# Side-chain changes in a minibinder against a COQ10 START domain protein

Target sequence: MAIHNERRKLHYSAQQLFELIAQVERYPEFLPLWHQVKVSKNEQNDSGQRVYITDQLIQVGPFYKRFRTKTILEPFHRIHIVSSDPLFRQFSIDWLFLPGKKLPGKELPGKELSNQECCQIDFKLNCEASSVFLRPVFDIALMDTARSIVSAFEDRARSIYDH

Starting binder sequence: MSELSREIMEIINDFVREAKRKHPHISVRELWQIAFEVAHEAEKSREAVEREAAKYPSEIERELARELARKLWKAVAENQ

Folding the sequences together gives this model.
């Protein structure tokens, strides 16, 4: 079973981070274990939330695996990803975006003086492979991915939003 | 990680490494895919492994599937 919880404060708005993470078809550009991602359906549910159905090919350790997820978007405060794929006994990812006020700090040379928007990201992954034989491989690969994914999105945010 | 889980990991890693050396024209990705599917079916039954093996186009791949399953079943039996 792979369980990971991470909290990180980033100097980008909740909207910026939400939109970055919601662009799932862009993941192969900067997440090396995502090889193909396609949104096959994009609709609204009865509650008015945007819902993606996402077909993806990812690398789990040495395996390449196609599976389908359902992504529920709550702009600009939550992205919730679930799957009922038989590969998993349980699969859920939660991204929470909590806007925060920038605390006063030292001014950096050459940068504009501002109360920069910031956002706390709460990232939660909960995944259990159905196969007992494959569970050790999945647990190692998913934990390695989970430990690095927030940093990968932070690096992507710098690439897109910082000039 | 349990002792069985560690042994299963070693069996799968060794299978891919040895099979790649013996059959260099089979890609590492294909060998891992065989290992994944066979491990999944071996949990079910001997018959499930035979059905999976029958999907492979070559006798080499079918025998690789059976060899892996036998090693996995032996590991489980030795930990009971």
């Amino acid at each position: 079973m792979a369980i990971h919880n991470e909290r990180r404060k980033l100097h980008y708005s909740a909207q910026q981070l939400f939109e970055l993470i919601a662009q799932v078809e862009r993941y192969p550009e900067f997440l090396p274990l995502w090889h193909q991602v396609k949104v096959s359906k994009n609709e609204q549910n009865d509650s008015g939330q945007r819902v993606y159905i996402t077909d993806q090919l990812i690398q789990v350790g040495p395996f390449y695996k196609r599976f389908r997820t359902k992504t529920i978007l709550e702009p600009f405060h939550r992205i919730h990803i679930v799957s009922s794929d038989p590969l998993f006994r349980q699969f859920s990812i939660d991204w929470l975006f909590l806007p925060g006020k920038k605390l006063p700090g030292k001014e950096l040379p050459g940068k504009e003086l501002s109360n920069q928007e910031c956002c706390q990201i709460d990232f939660k992954l909960n995944c259990e492979a159905s196969s007992v034989f494959l569970r050790p491989v999945f647990d190692i690969a998913l934990m390695d991915t989970a430990r690095s994914i927030v940093s990968a999105f932070e690096d992507r945010a710098r690439s897109i939003y910082d000039h | 990680m349990s002792e069985l889980s560690r042994e299963i990991m070693e069996i799968i890693n060794d299978f891919v490494r040895e099979a790649k050396r013996k059959h260099p024209h089979i890609s590492v990705r294909e060998l891992w895919q065989i290992a994944f599917e066979v491990a999944h079916e071996a949990e079910k039954s001997r018959e499930a492994v035979e059905r999976e093996a029958a999907k492979y186009p070559s006798e080499i791949e079918r025998e690789l599937a059976r060899e892996l399953a036998r090693k996995l079943w032996k590991a489980v039996a030795e930990n009971q």

The target was a coenzyme Q-binding protein COQ10 START domain-containing protein from Pseudomonadota, and the binder was a helical protein of 80 residues. The site comprised a largely nonpolar helical stretch of the target from Val132 to Ile140, the strand residues Phe63, Tyr64 and Lys65, and nearby loop residues including Pro62, Leu87 and Ser131. Binder helix 1 lay against the helical stretch, helix 2 reached from the strand to Ser131, and helix 4 met target Phe133.

All structures and outcomes described here are computed predictions, and none was measured experimentally. Each trial altered the working design, meaning the best design up to that point, and was compared with it.

## 1. Ala39→Ile

For binding to the target, Ala39→Ile was predicted to be detrimental. Binder Ala39, in helix 2, had rested against target Phe133 and Leu134. With isoleucine the binder could not be placed reliably, perhaps because a branched side chain needed more room than a methyl group. Alanine was kept.

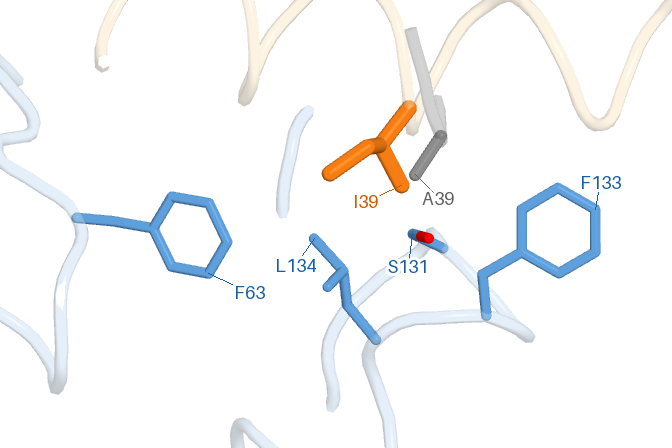
Ala39→Ile near target Phe63, Ser131, Phe133 and Leu134, with the old side chain gray, the new one orange and target residues blue. These views use one predicted model apiece and draw its polar contacts as dashes; the text counts only contacts that most of the models share.

## 2. Leu4→Phe and Met9→Leu

Under Leu4→Phe and Met9→Leu, both in helix 1, the modelled interface became much stronger. Binder Leu4 had made no consistent contact, and Phe4 only grazed target Val132. Binder Met9 had touched target Ile140, whereas Leu9 also reached Pro136 and Val137, and binder Ile8 gained contact with Pro136. Fuller coverage of this nonpolar surface may explain the gain, although neither change was tested alone. Both entered the working design.

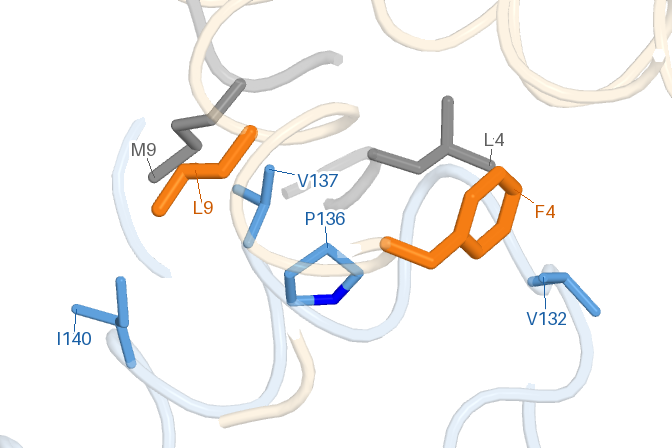
Leu4→Phe and Met9→Leu with target Val132, Pro136, Val137 and Ile140.

## 3. Leu9→Glu

The Leu9→Glu variant was predicted to bind far less strongly than the working design. Glutamate kept contact with target Val137 but lost Pro136 and Ile140. Binder Ala39 also lost contact with target Phe133, and binder Glu43 lost its hydrogen bond to that residue's backbone. A carboxylate is costly to withdraw from water, and this nonpolar patch probably offered nothing in return. Leucine stayed.

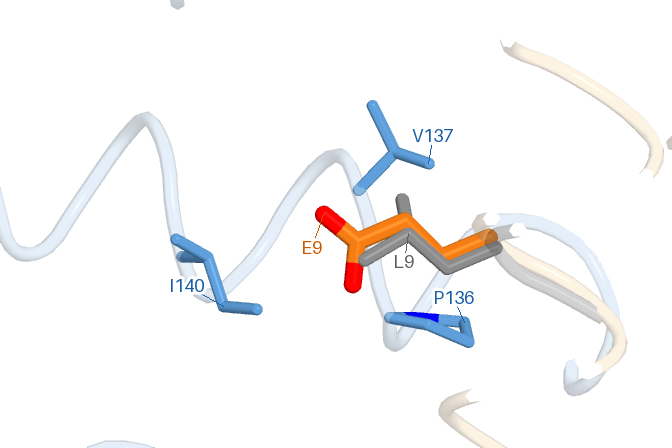
Leu9→Glu with target Pro136, Val137 and Ile140.

## 4. Glu43→Ile

In terms of predicted binding, Glu43→Ile was highly detrimental. Binder Glu43, in helix 2, had formed hydrogen bonds to target Ser131 and to the backbone of Val132 and Phe133. The variant had no dependable binding arrangement and was set aside. Isoleucine may have pressed nonpolar bulk against these polar groups without satisfying them.

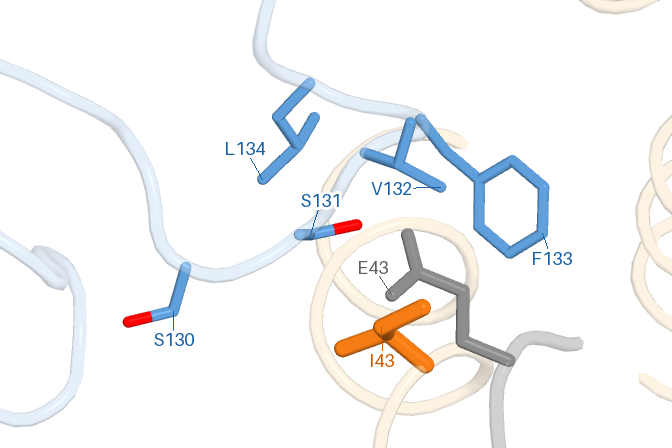
Glu43→Ile beside target residues Ser130 to Leu134.

## 5. Leu72→Gln

With Leu72→Gln, the computed interface became much weaker. Binder Leu72, in helix 4, had been one of several side chains around target Phe133. Glutamine left the binder's position uncertain, plausibly because a polar amide was a poor lining for a pocket holding an aromatic ring. Leucine was retained.

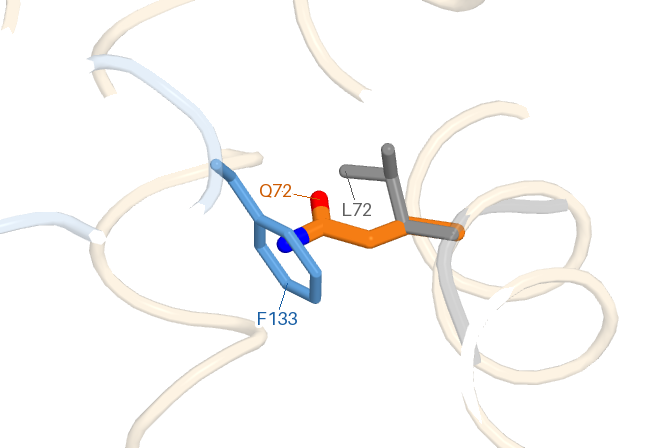
Leu72→Gln with target Phe133, the variant superimposed on the earlier design's pose.

## 6. Leu9→Ile

The Leu9→Ile variant was expected to bind much less strongly than the working design. Isoleucine touched target Pro136 but no longer Val137 or Ile140, and binder Ile8 lost its contact with Pro136. Leucine and isoleucine are isomers, so shape was the likely cause: branching next to the backbone seemed to restrict the side chain's reach. The change was dropped.

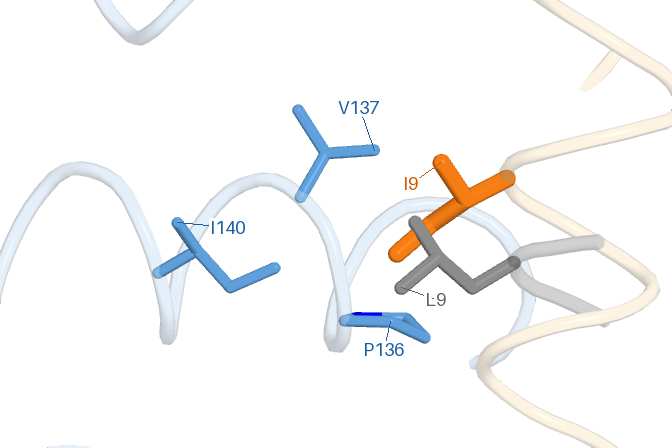
Leu9→Ile with target Pro136, Val137 and Ile140.

## 7. Glu43→Gly

As far as modelled binding went, Glu43→Gly was beneficial. Glycine gave up the glutamate's hydrogen bonds and only brushed target Ser131 and Phe133. However, binder Ala39 gained a backbone hydrogen bond to Ser131 while losing contact with Phe133, and binder His40 and Trp73 came against target Leu134 and Phe133, respectively.

Removing the side chain may have let the helix settle closer. Isoleucine, by contrast, had removed the same polar group while leaving bulk in the way. Gly43 was carried forward.

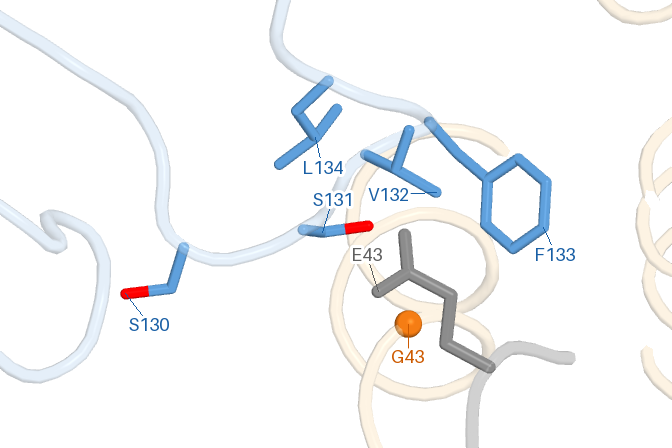
Glu43→Gly beside target residues Ser130 to Leu134.

## 8. Lys71→Arg

Under Lys71→Arg, the predicted interface became neither clearly stronger nor weaker. Neither side chain at this helix 4 position engaged the target consistently, and the positive charge was conserved. The working design kept lysine.

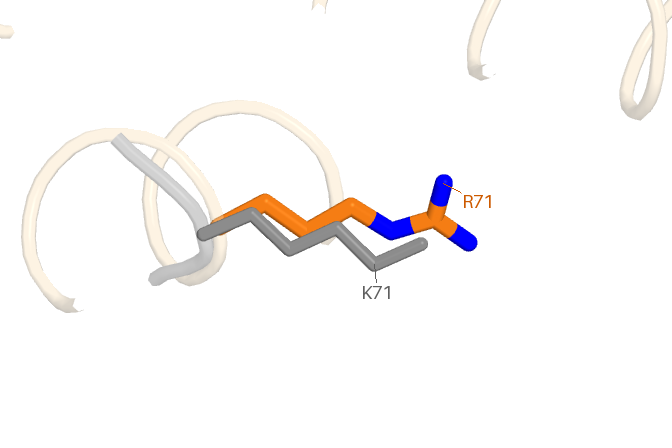
Lys71→Arg, with no target residue close enough to be drawn.

## 9. His40→Trp

The His40→Trp variant was computed to bind far less strongly than the working design. Binder His40, in helix 2, had lain against target Leu87 and Leu134. Tryptophan kept both and added Pro86, Ser130 and Ser131, but binder Phe36 lost its contact with Leu87. The larger ring may have disturbed the fit of its neighbours even as it touched more of the target. Histidine remained.

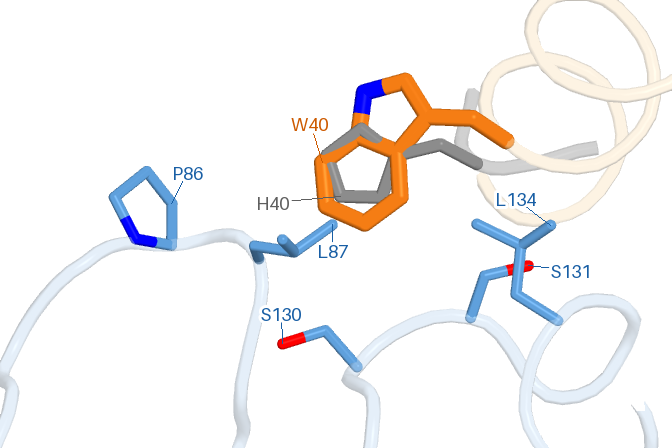
His40→Trp with target Pro86, Leu87, Ser130, Ser131 and Leu134.

## 10. Ala39→Ile with Gly43 present

For predicted binding, Ala39→Ile was strongly detrimental in this background. Isoleucine preserved the backbone hydrogen bond to target Ser131 and the contact with Leu134, and it added Phe133, while binder Phe36 lost target Phe138. Together with trial 1, this suggested that helix 2 needed a small residue here to seat properly. Alanine was again kept.

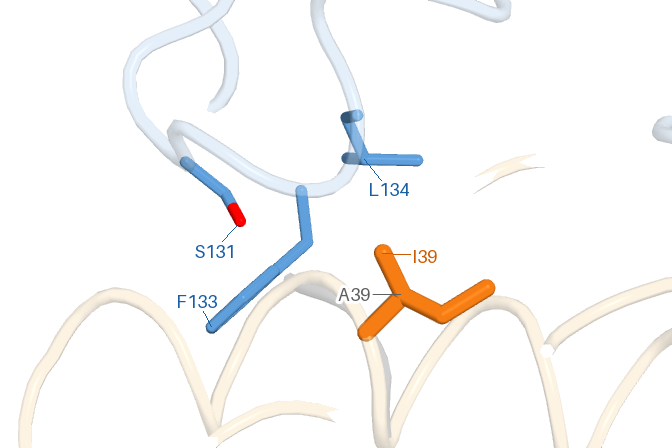
Ala39→Ile with target Ser131, Phe133 and Leu134.

## 11. Leu72→Trp

With Leu72→Trp, the modelled interface became much weaker. Leucine had fitted against target Phe133, whereas the variant gave no well-defined complex and was discarded. Tryptophan was probably too large, just as glutamine was probably too polar.

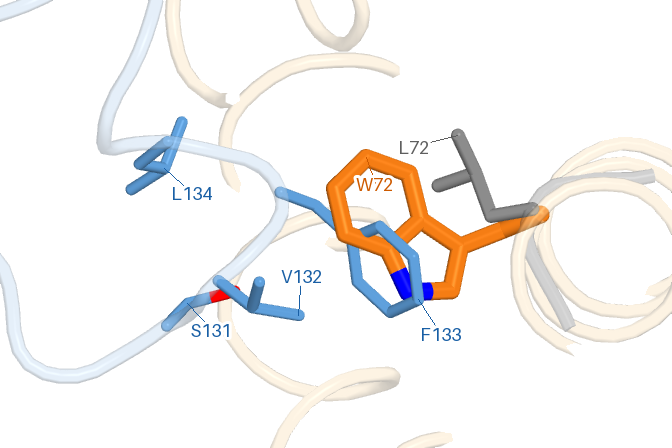
Leu72→Trp near target Ser131 to Leu134, the variant superimposed on the earlier design's pose.

## 12. Glu10→Arg

The Glu10→Arg variant was predicted to bind more strongly than the working design. The change reversed a charge on helix 1, but neither residue touched the target persistently, so the contacts did not explain the gain. Arg10 joined the working design.

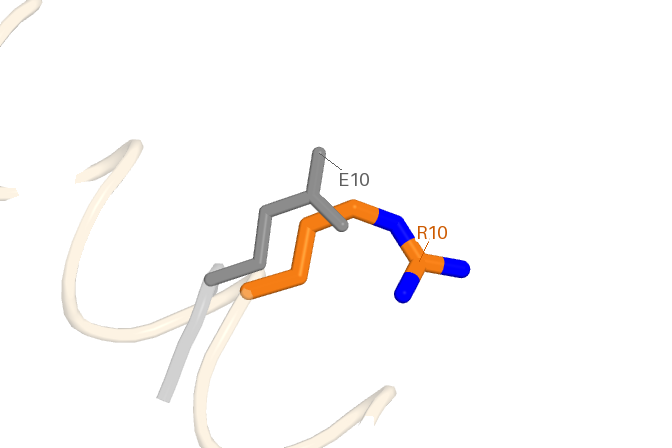
Glu10→Arg, with no target residue near enough to be shown.

## 13. His40→Ile

In terms of computed binding, His40→Ile was highly detrimental. Isoleucine touched target Leu87 and Leu134 just as histidine had, leaving no evident cause in the contacts. Since tryptophan had also fared poorly, a compact, flat, polar ring may have suited this position. Histidine stayed.

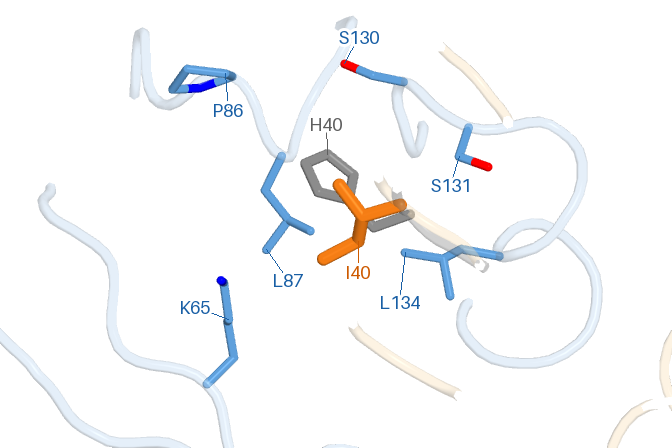
His40→Ile with target Lys65, Pro86, Leu87, Ser130, Ser131 and Leu134.

## 14. Ile12→Leu and His40→Trp

Under Ile12→Leu and His40→Trp, the predicted interface became weaker. Binder position 12, in helix 1, skimmed target Phe133 and Val137 with either side chain. Trp40 again spread onto target Pro86, Ser130 and Ser131, and binder Phe36 again lost target Leu87. Binder Gln33 also lost a hydrogen bond to the backbone of target Tyr64, and binder Glu37 a salt bridge with target Lys65. Trial 9 made tryptophan the likelier cause. Neither change was kept.

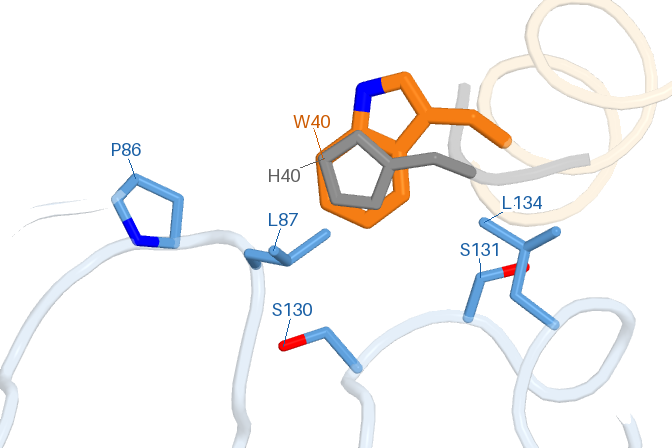
His40→Trp among target Pro86, Leu87, Ser130, Ser131 and Leu134.

## 15. Ser5→Asp and Phe36→Leu

The variant carrying Ser5→Asp and Phe36→Leu was expected to bind less strongly than the working design. In helix 1, Asp5 kept serine's contact with target Pro136 and formed a salt bridge with Arg135, but lay near the like charge of target Asp139. In helix 2, Leu36 kept target Phe63 and Leu134 and gained Val137, but lost Lys65 and Leu87. Binder Ala39 regained target Phe133. Repulsion, loss of the ring or both could have been responsible, and the pair was dropped.

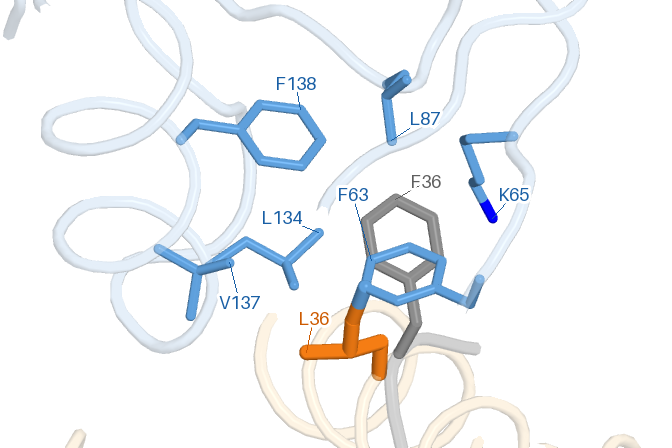
Phe36→Leu with target Phe63, Lys65, Leu87, Leu134, Val137 and Phe138.

## 16. Phe36→Ile

For binding to the target, Phe36→Ile was modelled as detrimental. Like leucine, isoleucine retained target Phe63 and Leu134 but lost Lys65 and Leu87, and binder Ala39 again touched target Phe133. The broad phenyl ring apparently linked the target's strand, loop and helix as a smaller aliphatic group could not. Phenylalanine was retained.

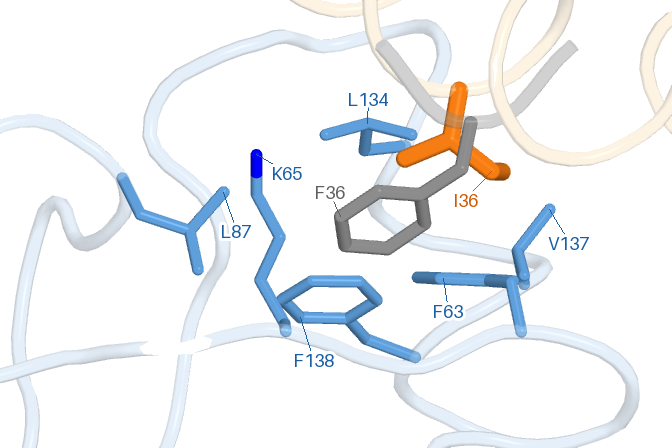
Phe36→Ile with target Phe63, Lys65, Leu87, Leu134, Val137 and Phe138.

## 17. Trp32→Phe

With Trp32→Phe, the computed interface stayed about as strong. Either ring at this helix 2 position lay against target Pro62 and Phe63, suggesting that the smaller aromatic face was sufficient. The working design kept tryptophan.

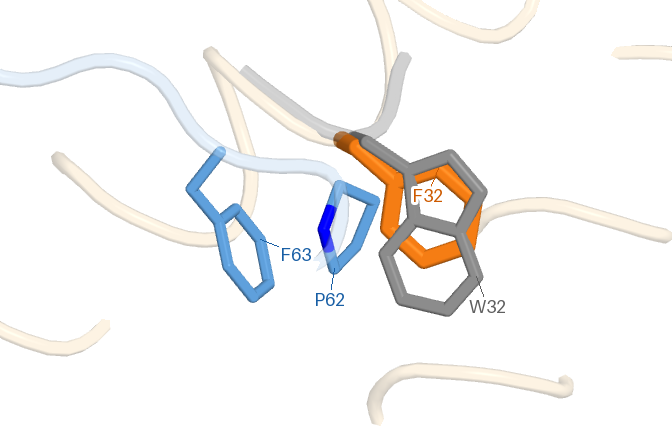
Trp32→Phe with target Pro62 and Phe63.

## 18. Ala42→Gly

The Ala42→Gly variant was predicted to bind less strongly than the working design. Binder Ala42, in helix 2, had rested against target Phe133, which glycine scarcely reached. Unlike at position 43, no new contacts offset the loss, and a second adjacent glycine may also have loosened the helix. Alanine remained.

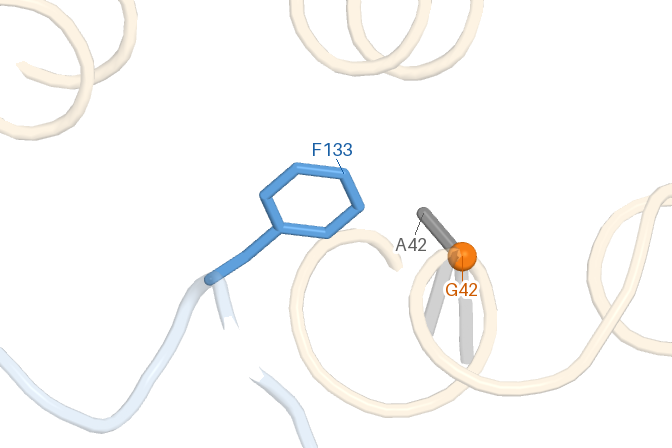
Ala42→Gly with target Phe133.

## The final design and what the target favors

The best design overall came from trial 12 and carried Leu4→Phe, Met9→Leu, Glu10→Arg and Glu43→Gly. It was predicted to bind far better than the starting design, with a confidently modelled interface.

Final binder sequence: MSEFSREILRIINDFVREAKRKHPHISVRELWQIAFEVAHEAGKSREAVEREAAKYPSEIERELARELARKLWKAVAENQ

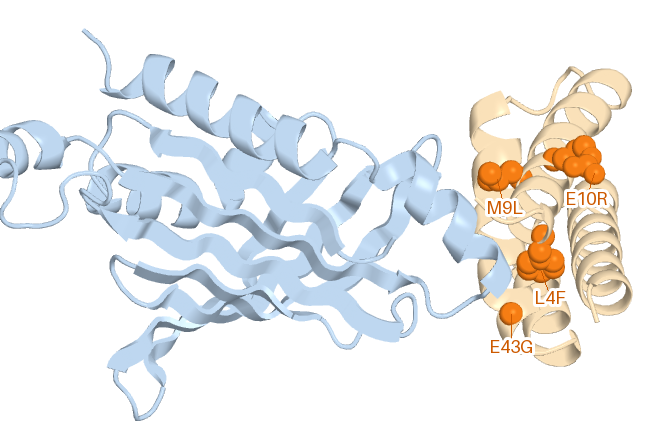
The final complex, with the target pale blue, the binder pale orange and side chains that differ from the start as orange spheres.

The predictions favored a closely fitted nonpolar pocket around target Phe133, formed by binder Ile8, Ala42, Leu72, Trp73 and Val76. Along the same target helix, they favored leucine at binder position 9 to span Pro136, Val137 and Ile140, while binder Phe4 lay against Val132. Arginine was preferred to glutamate at position 10 without any steady target contact.

On binder helix 2, the preferred pattern was tryptophan or phenylalanine at 32, phenylalanine at 36, histidine at 40, and very small residues facing the target's Ser131 region, namely alanine at 39 and glycine at 43. Binder Gln33 and Glu37 added polar links to the target strand, although neither was varied.

The predictions argued against glutamate or isoleucine at binder position 9, smaller aliphatic groups at 36, branched bulk at 39 or 43, tryptophan or isoleucine at 40, glycine at 42, and polar or oversized residues at 72. Overall, they favored side chains shaped to fit this surface over those that were merely larger or more hydrophobic.